# Side-chain replacements in a minibinder against RelE

The starting design was a 63-residue helical minibinder directed at the addiction module toxin RelE from Selenomonadaceae.

Target sequence: MISFPLFTELEAKRDTINAKFHRETEPQLIERFQQFGFVPRDGEDPHYMSLKEKSTGNLYLLTCSAYEITIMFEHIRTGEAIKICEISNFALSAHTIMNIVIASIDSWLQYGVVYDYRKAQNFEDYLMK

Starting binder: MSFESVEEFLDEVDRQLERHKARGADPELLALVHAAVTRRASRTSDLAELARMLEAGLEILSQ

Here is the predicted structure of the unmutated complex.
Amino acid sequence: MISFPLFTELEAKRDTINAKFHRETEPQLIERFQQFGFVPRDGEDPHYMSLKEKSTGNLYLLTCSAYEITIMFEHIRTGEAIKICEISNFALSAHTIMNIVIASIDSWLQYGVVYDYRKAQNFEDYLMK
Amino acid sequence: MSFESVEEFLDEVDRQLERHKARGADPELLALVHAAVTRRASRTSDLAELARMLEAGLEILSQ
Repeated sequence: MISFPLFTELEAKRDTINAKFHRETEPQLIERFQQFGFVPRDGEDPHYMSLKEKSTGNLYLLTCSAYEITIMFEHIRTGEAIKICEISNFALSAHTIMNIVIASIDSWLQYGVVYDYRKAQNFEDYLMK
Repeated sequence: MSFESVEEFLDEVDRQLERHKARGADPELLALVHAAVTRRASRTSDLAELARMLEAGLEILSQ
């Protein structure tokens, strides 16, 4: 019977999850982000996108990096920038990630509140009882 | 409160939450109710369940 080294198994599992995300999940997300209204910010690289709020000119800057997806809100007049979304769990489905992104923008735009999907899930469970 | 579609439900959510926002409801509670009902609406078509959930959220906002 062969014993597996723990750190080697953890590295292989992480690499598998990340490879699957970038191969399968990320292309679906980029398509959905563009359908939602995001456009590539610089050049034609869809890993750096923006969504402009027409009434104010404020920006939602979406970045798809090797290890996380982030959205920065940027206030056009003051230059203030706030991270309103950070997703580093690449095992999540494209559907779930898209819902978190939409909820993050809605929460910030409507209420000035940084969305917390764990709190939102707990509150949903509370309302359902 | 009754609805014929999820679209009609979501329209009512927007109207009710905007009314409570205008009356000074806690922004964090507004965001939580909004996120919870829209999250559930994306996963079910049980309109009676959605209606009960919205009513519960509005009750909390009125406290």

Binder helix 2 supplied most of the interface, running from target Y111 past F123 to E124, where binder R39 and R43 formed salt bridges. Helix 3 lay against the target between F123 and M128, while K21 of helix 1 reached target Q110 and Y111. Every target residue discussed is numbered above 63, so lower numbers belong to the binder.

All structures and effects below come from a predictive model rather than measurement, and real binding may differ. Each variant was compared with the parent sequence, meaning the best design up to that point.

## G57→V

G57, in binder helix 3, only grazed target L127. Valine left predicted binding about the same and was not kept. Despite its extra bulk, it too made only marginal contact with L127.

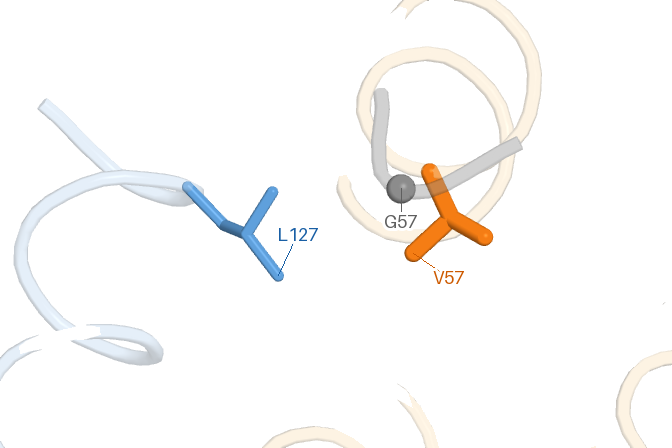
G57→V beside target L127, with the old residue in gray, the new in orange and the target in blue. Dashes in these pictures mark polar contacts in a single prediction; the text goes by what most predictions agree on, which may be fewer bonds.

## L30→S

L30, in helix 2, rested against target Y111. Serine was predicted to weaken binding greatly and was dropped. The model could not place this variant reliably, perhaps because a small polar group substitutes poorly for leucine against an aromatic ring.

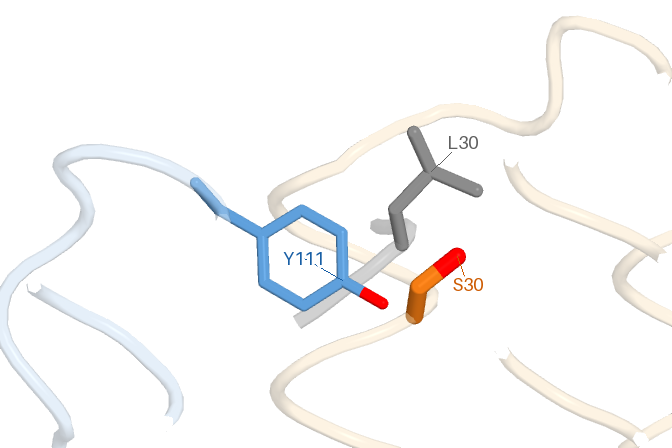
L30→S beside target Y111.

## M53→I/A56→R

In helix 3, M53 contacted target E124, L127 and M128, while A56 just reached L127. The variant was more likely to bind, by the model, and became the parent sequence. I53 retained L127 and M128, and R56 lay against L127. Compact isoleucine and arginine's long aliphatic stem may suit this hydrophobic patch, but neither replacement was tested alone.

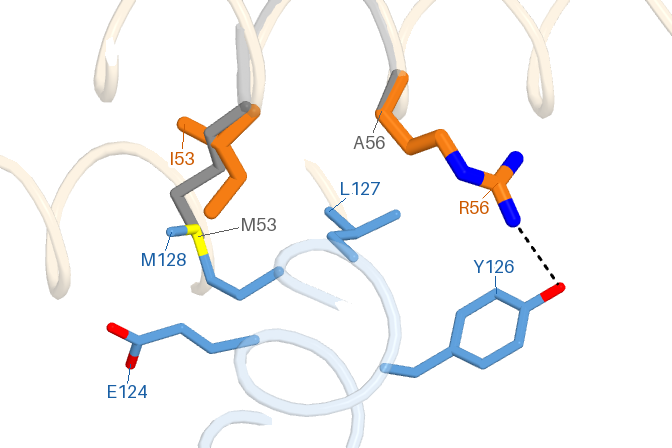
M53→I/A56→R with target E124, Y126, L127 and M128.

## H34→R/I53→Y

H34, in helix 2, leaned on target Y111, and I53 on L127 and M128. Predicted binding fell sharply, so the pair was discarded. R34 formed a salt bridge with target D106 and a hydrogen bond to Y111, while Y53 added a hydrogen bond to the E124 backbone. Elsewhere, binder E28 gained a salt bridge to K119, but R39 lost Q121 and R40 lost its packing and salt bridge with E124. Those losses may have outweighed the new bonds.

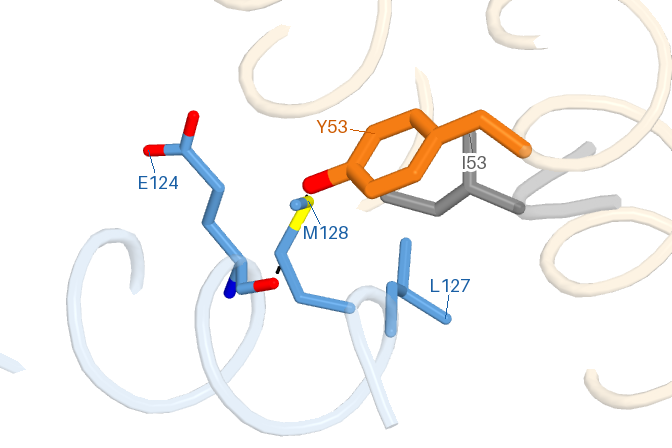
I53→Y with target E124, L127 and M128.

## H34→K

H34, still against target Y111, was next replaced alone. Lysine was predicted to strengthen binding and was carried forward. It kept the Y111 contact and added a salt bridge to target D106, suggesting that a long, positively charged side chain suits this acidic neighbor.

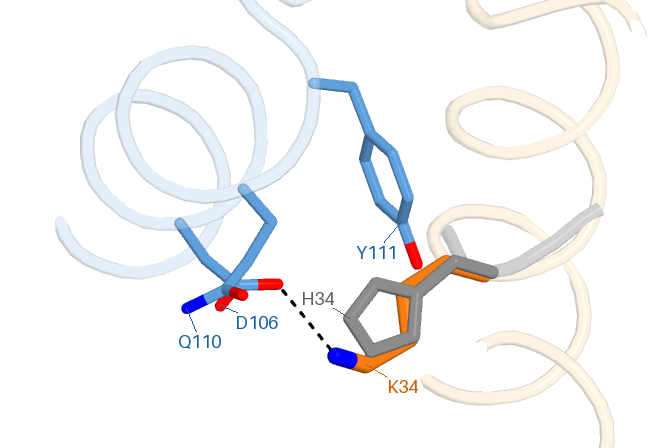
H34→K with target D106, Q110 and Y111.

## I53→W

Binder I53 sat against target L127 and M128. With tryptophan, the design was far less likely to bind, by the model, so isoleucine stayed. W53 touched both residues and E124, but binder R39 again lost Q121, and R40 lost E124. The same losses had accompanied tyrosine, which suggests that a large ring here disturbs the neighboring contacts of helix 2.

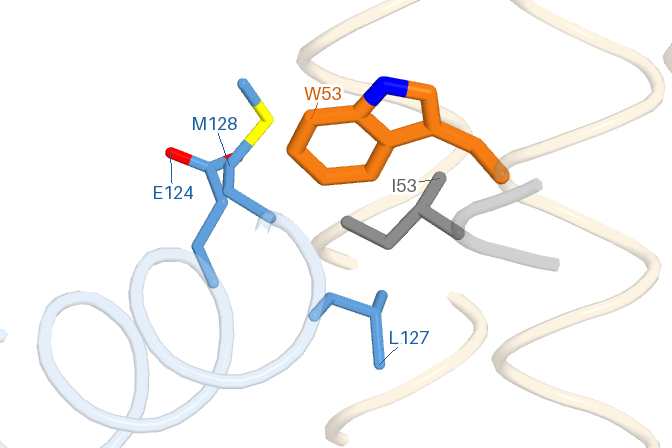
I53→W with target E124, L127 and M128.

## L32→F/A36→G

In helix 2, L32 contacted target K119 and F123, and A36 contacted F123 and E124. The pair greatly weakened predicted binding and was rejected. F32 additionally reached target Y115 and A120, whereas G36 only brushed E124 and M128. Among other shifts, binder R39 and R40 lost packing against Q121 and E124, respectively. Phenylalanine's bulk, glycine's tendency to loosen helices, or both could have been responsible.

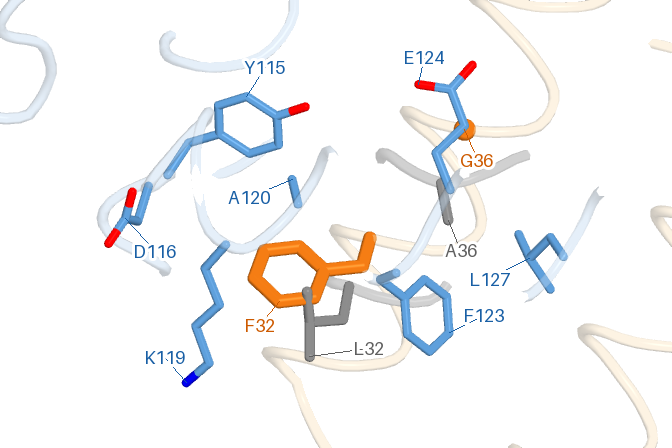
L32→F/A36→G with target residues including Y115, K119, A120, F123 and E124.

## K34→P

Binder K34 paired with target D106 and touched Y111. Proline made binding much less likely in the model, and lysine remained. No dependable arrangement of the complex emerged. Proline removes the charge and cannot donate a backbone hydrogen bond, so it may also have distorted helix 2.

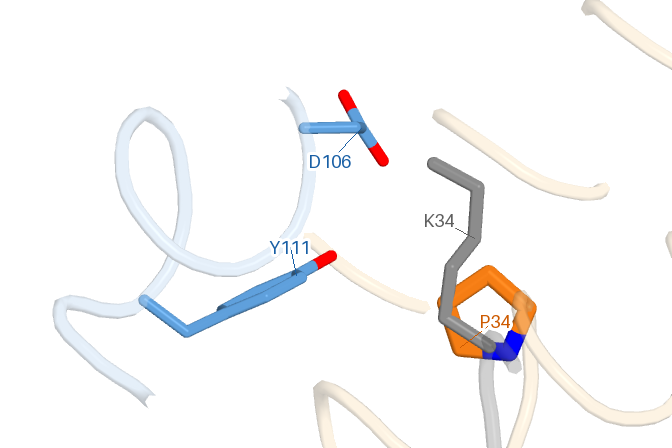
K34→P with target D106 and Y111.

## R39→H

R39, in helix 2, lay against target Q121 and E124 and formed a salt bridge with the latter. Histidine made little difference to predicted binding and was not adopted. It touched E124 and hydrogen-bonded to it. Binder R43 lost its salt bridge to E124 while E28 gained one to K119, so the changes may have offset each other.

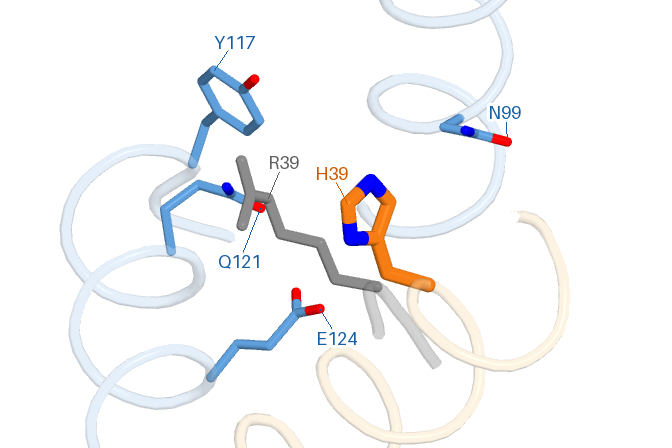
R39→H with target N99, Y117, Q121 and E124.

## K21→D/L32→H

Binder K21 hydrogen-bonded to the target Q110 backbone and touched Y111, while L32 met K119 and F123. The model predicted much weaker binding, and the parent sequence stood. The variant's placement was uncertain. Aspartate cannot donate lysine's hydrogen bond, and histidine is more polar than leucine, so either could have contributed.

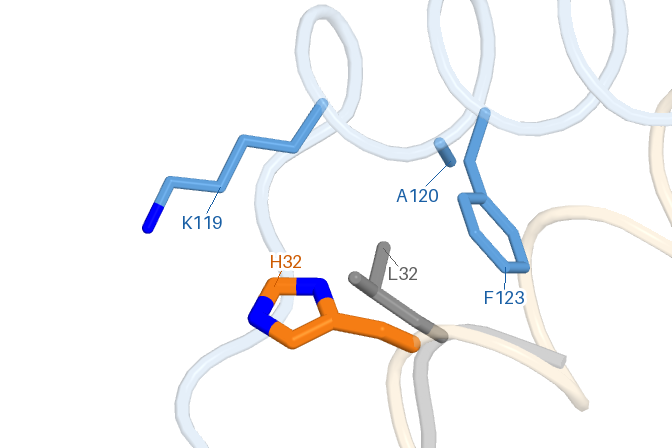
L32→H, superimposed on the parent's pose, with target K119, A120 and F123.

## R39→L

Binder R39 still contacted target Q121 and paired with E124. Leucine was predicted to strengthen binding and entered the parent sequence. It gave up the salt bridge but nestled against target Y117, A120, Q121 and E124. Nonpolar packing appeared to be worth more here than charge, possibly because binder R40 and R43 already paired with E124.

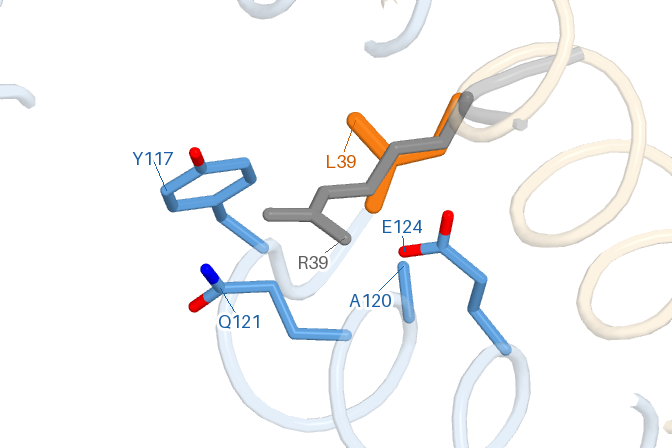
R39→L with target Y117, A120, Q121 and E124.

## I60→A

I60, near the end of helix 3, contacted target F123 and Y126. With alanine the design was about as likely to bind, by the model, and isoleucine was retained. A60 only skimmed F123, implying that the lost packing had contributed little.

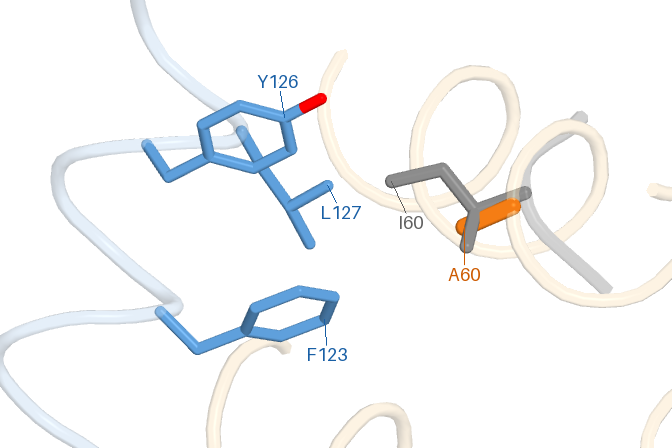
I60→A with target F123, Y126 and L127.

## L30→A

Binder L30 lay against target Y111. Alanine weakened predicted binding and was set aside. It still touched Y111, but its methyl group probably covered less of the ring. Together with serine, this pointed to a preference for a sizable hydrophobic side chain.

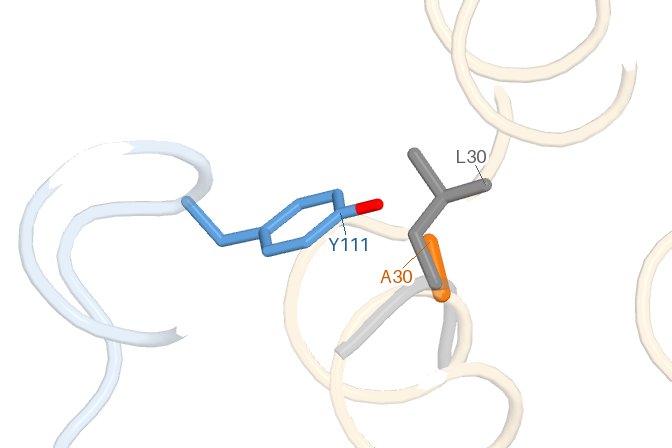
L30→A beside target Y111.

## L39→K

Binder L39 contacted target Y117, A120, Q121 and E124. A large loss of binding was predicted for lysine, so leucine stayed. K39 hydrogen-bonded to Q121 and formed a salt bridge with E124, but lost Y117 and A120. Binder R40 also lost E124, and A36 lost F123. Lysine may have sacrificed packing merely to compete with R40 for the same carboxylate.

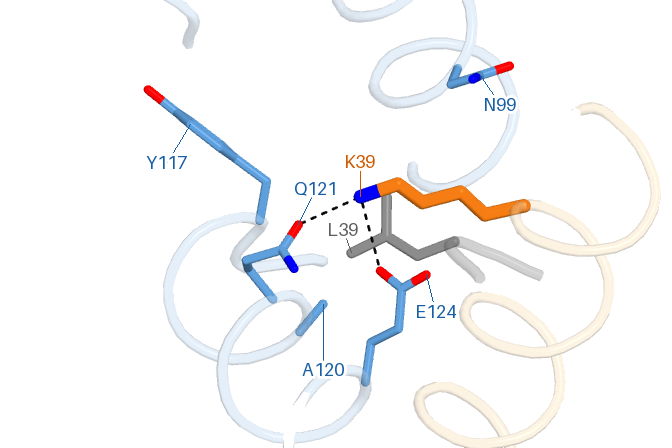
L39→K with target N99, Y117, A120, Q121 and E124.

## K21→E/L32→E

Binder K21 bonded to the target Q110 backbone, and L32 rested on K119 and F123. By the model, this variant was far less likely to bind, and it was discarded. It could not be positioned with confidence. Losing a hydrogen-bond donor and placing a charge beside F123 were both plausible causes.

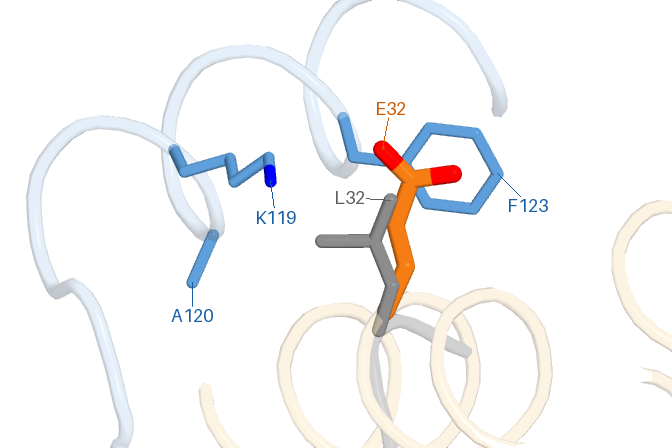
L32→E, superimposed on the parent's pose, with target K119, A120 and F123.

## E49→D

E49, in helix 3, touched target M128. Predicted binding was essentially unchanged, and aspartate was not kept. The shorter acid still reached M128. Binder I60 lost its contacts with F123 and Y126, again suggesting that they mattered little.

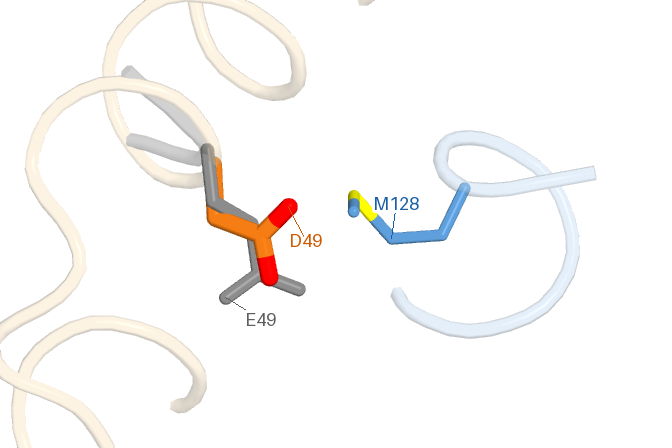
E49→D beside target M128.

## L32→F/R40→Q

In helix 2, L32 met target K119 and F123, while R40 touched E124 and M128 and formed a salt bridge with E124. The pair was predicted to weaken binding severely and was rejected. The model found no reliable binding arrangement. Glutamine cannot form the salt bridge and phenylalanine may have crowded the interface, but their effects could not be separated.

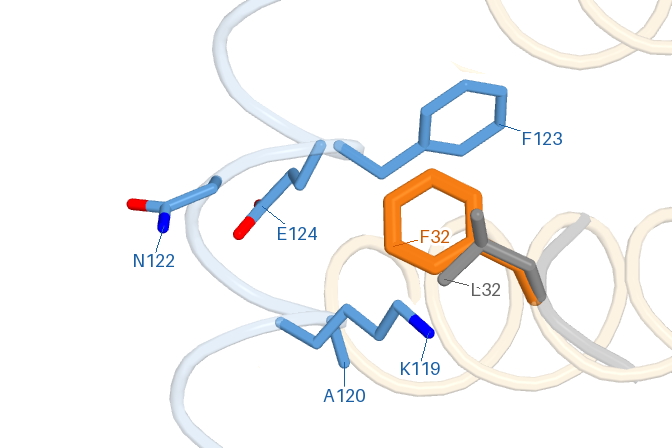
L32→F, superimposed on the parent's pose, with target K119, A120, N122, F123 and E124.

## The final design and what the target favors

The best design carried H34→K/R39→L/M53→I/A56→R. By the model, it was far more likely to bind than the starting design, and its interface was predicted with confidence.

Final binder: MSFESVEEFLDEVDRQLERHKARGADPELLALVKAAVTLRASRTSDLAELARILERGLEILSQ

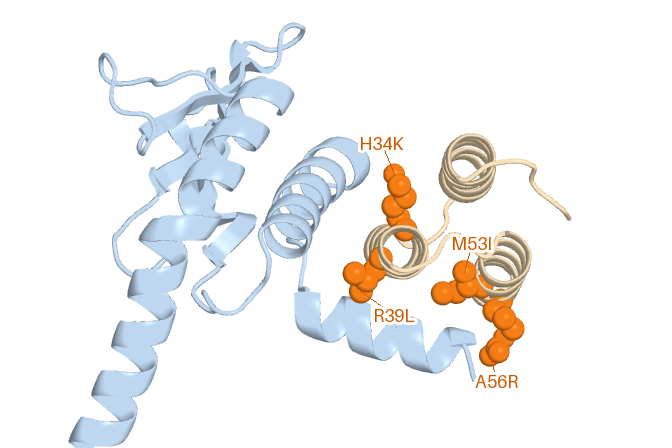
The final complex, with the target in pale blue, the binder in pale orange and side chains that differ from the start as orange spheres.

The predictions favor an interface carried by binder helix 2, with leucine at 30 against target Y111, lysine at 34 beside D106, and leucine at 39 against Y117 and A120. Binder R40 and R43 supply the charges for target E124. On helix 3, the favored pair is I53 and R56, covering target L127 and M128. In the final model, R56 also hydrogen-bonded to the backbone of target L127 and K129. Binder positions 49, 57 and 60 tolerated the replacements tried.

The predictions argue against small side chains at 30, proline at 34, lysine at 39 and large aromatic rings at 53. Keeping K21, L32, A36 and R40 also looks prudent, although they were replaced only in pairs. New contacts were no guarantee of improvement: every variant in which R40 was seen to lose contact with target E124 was predicted to bind far more weakly, whatever it gained elsewhere.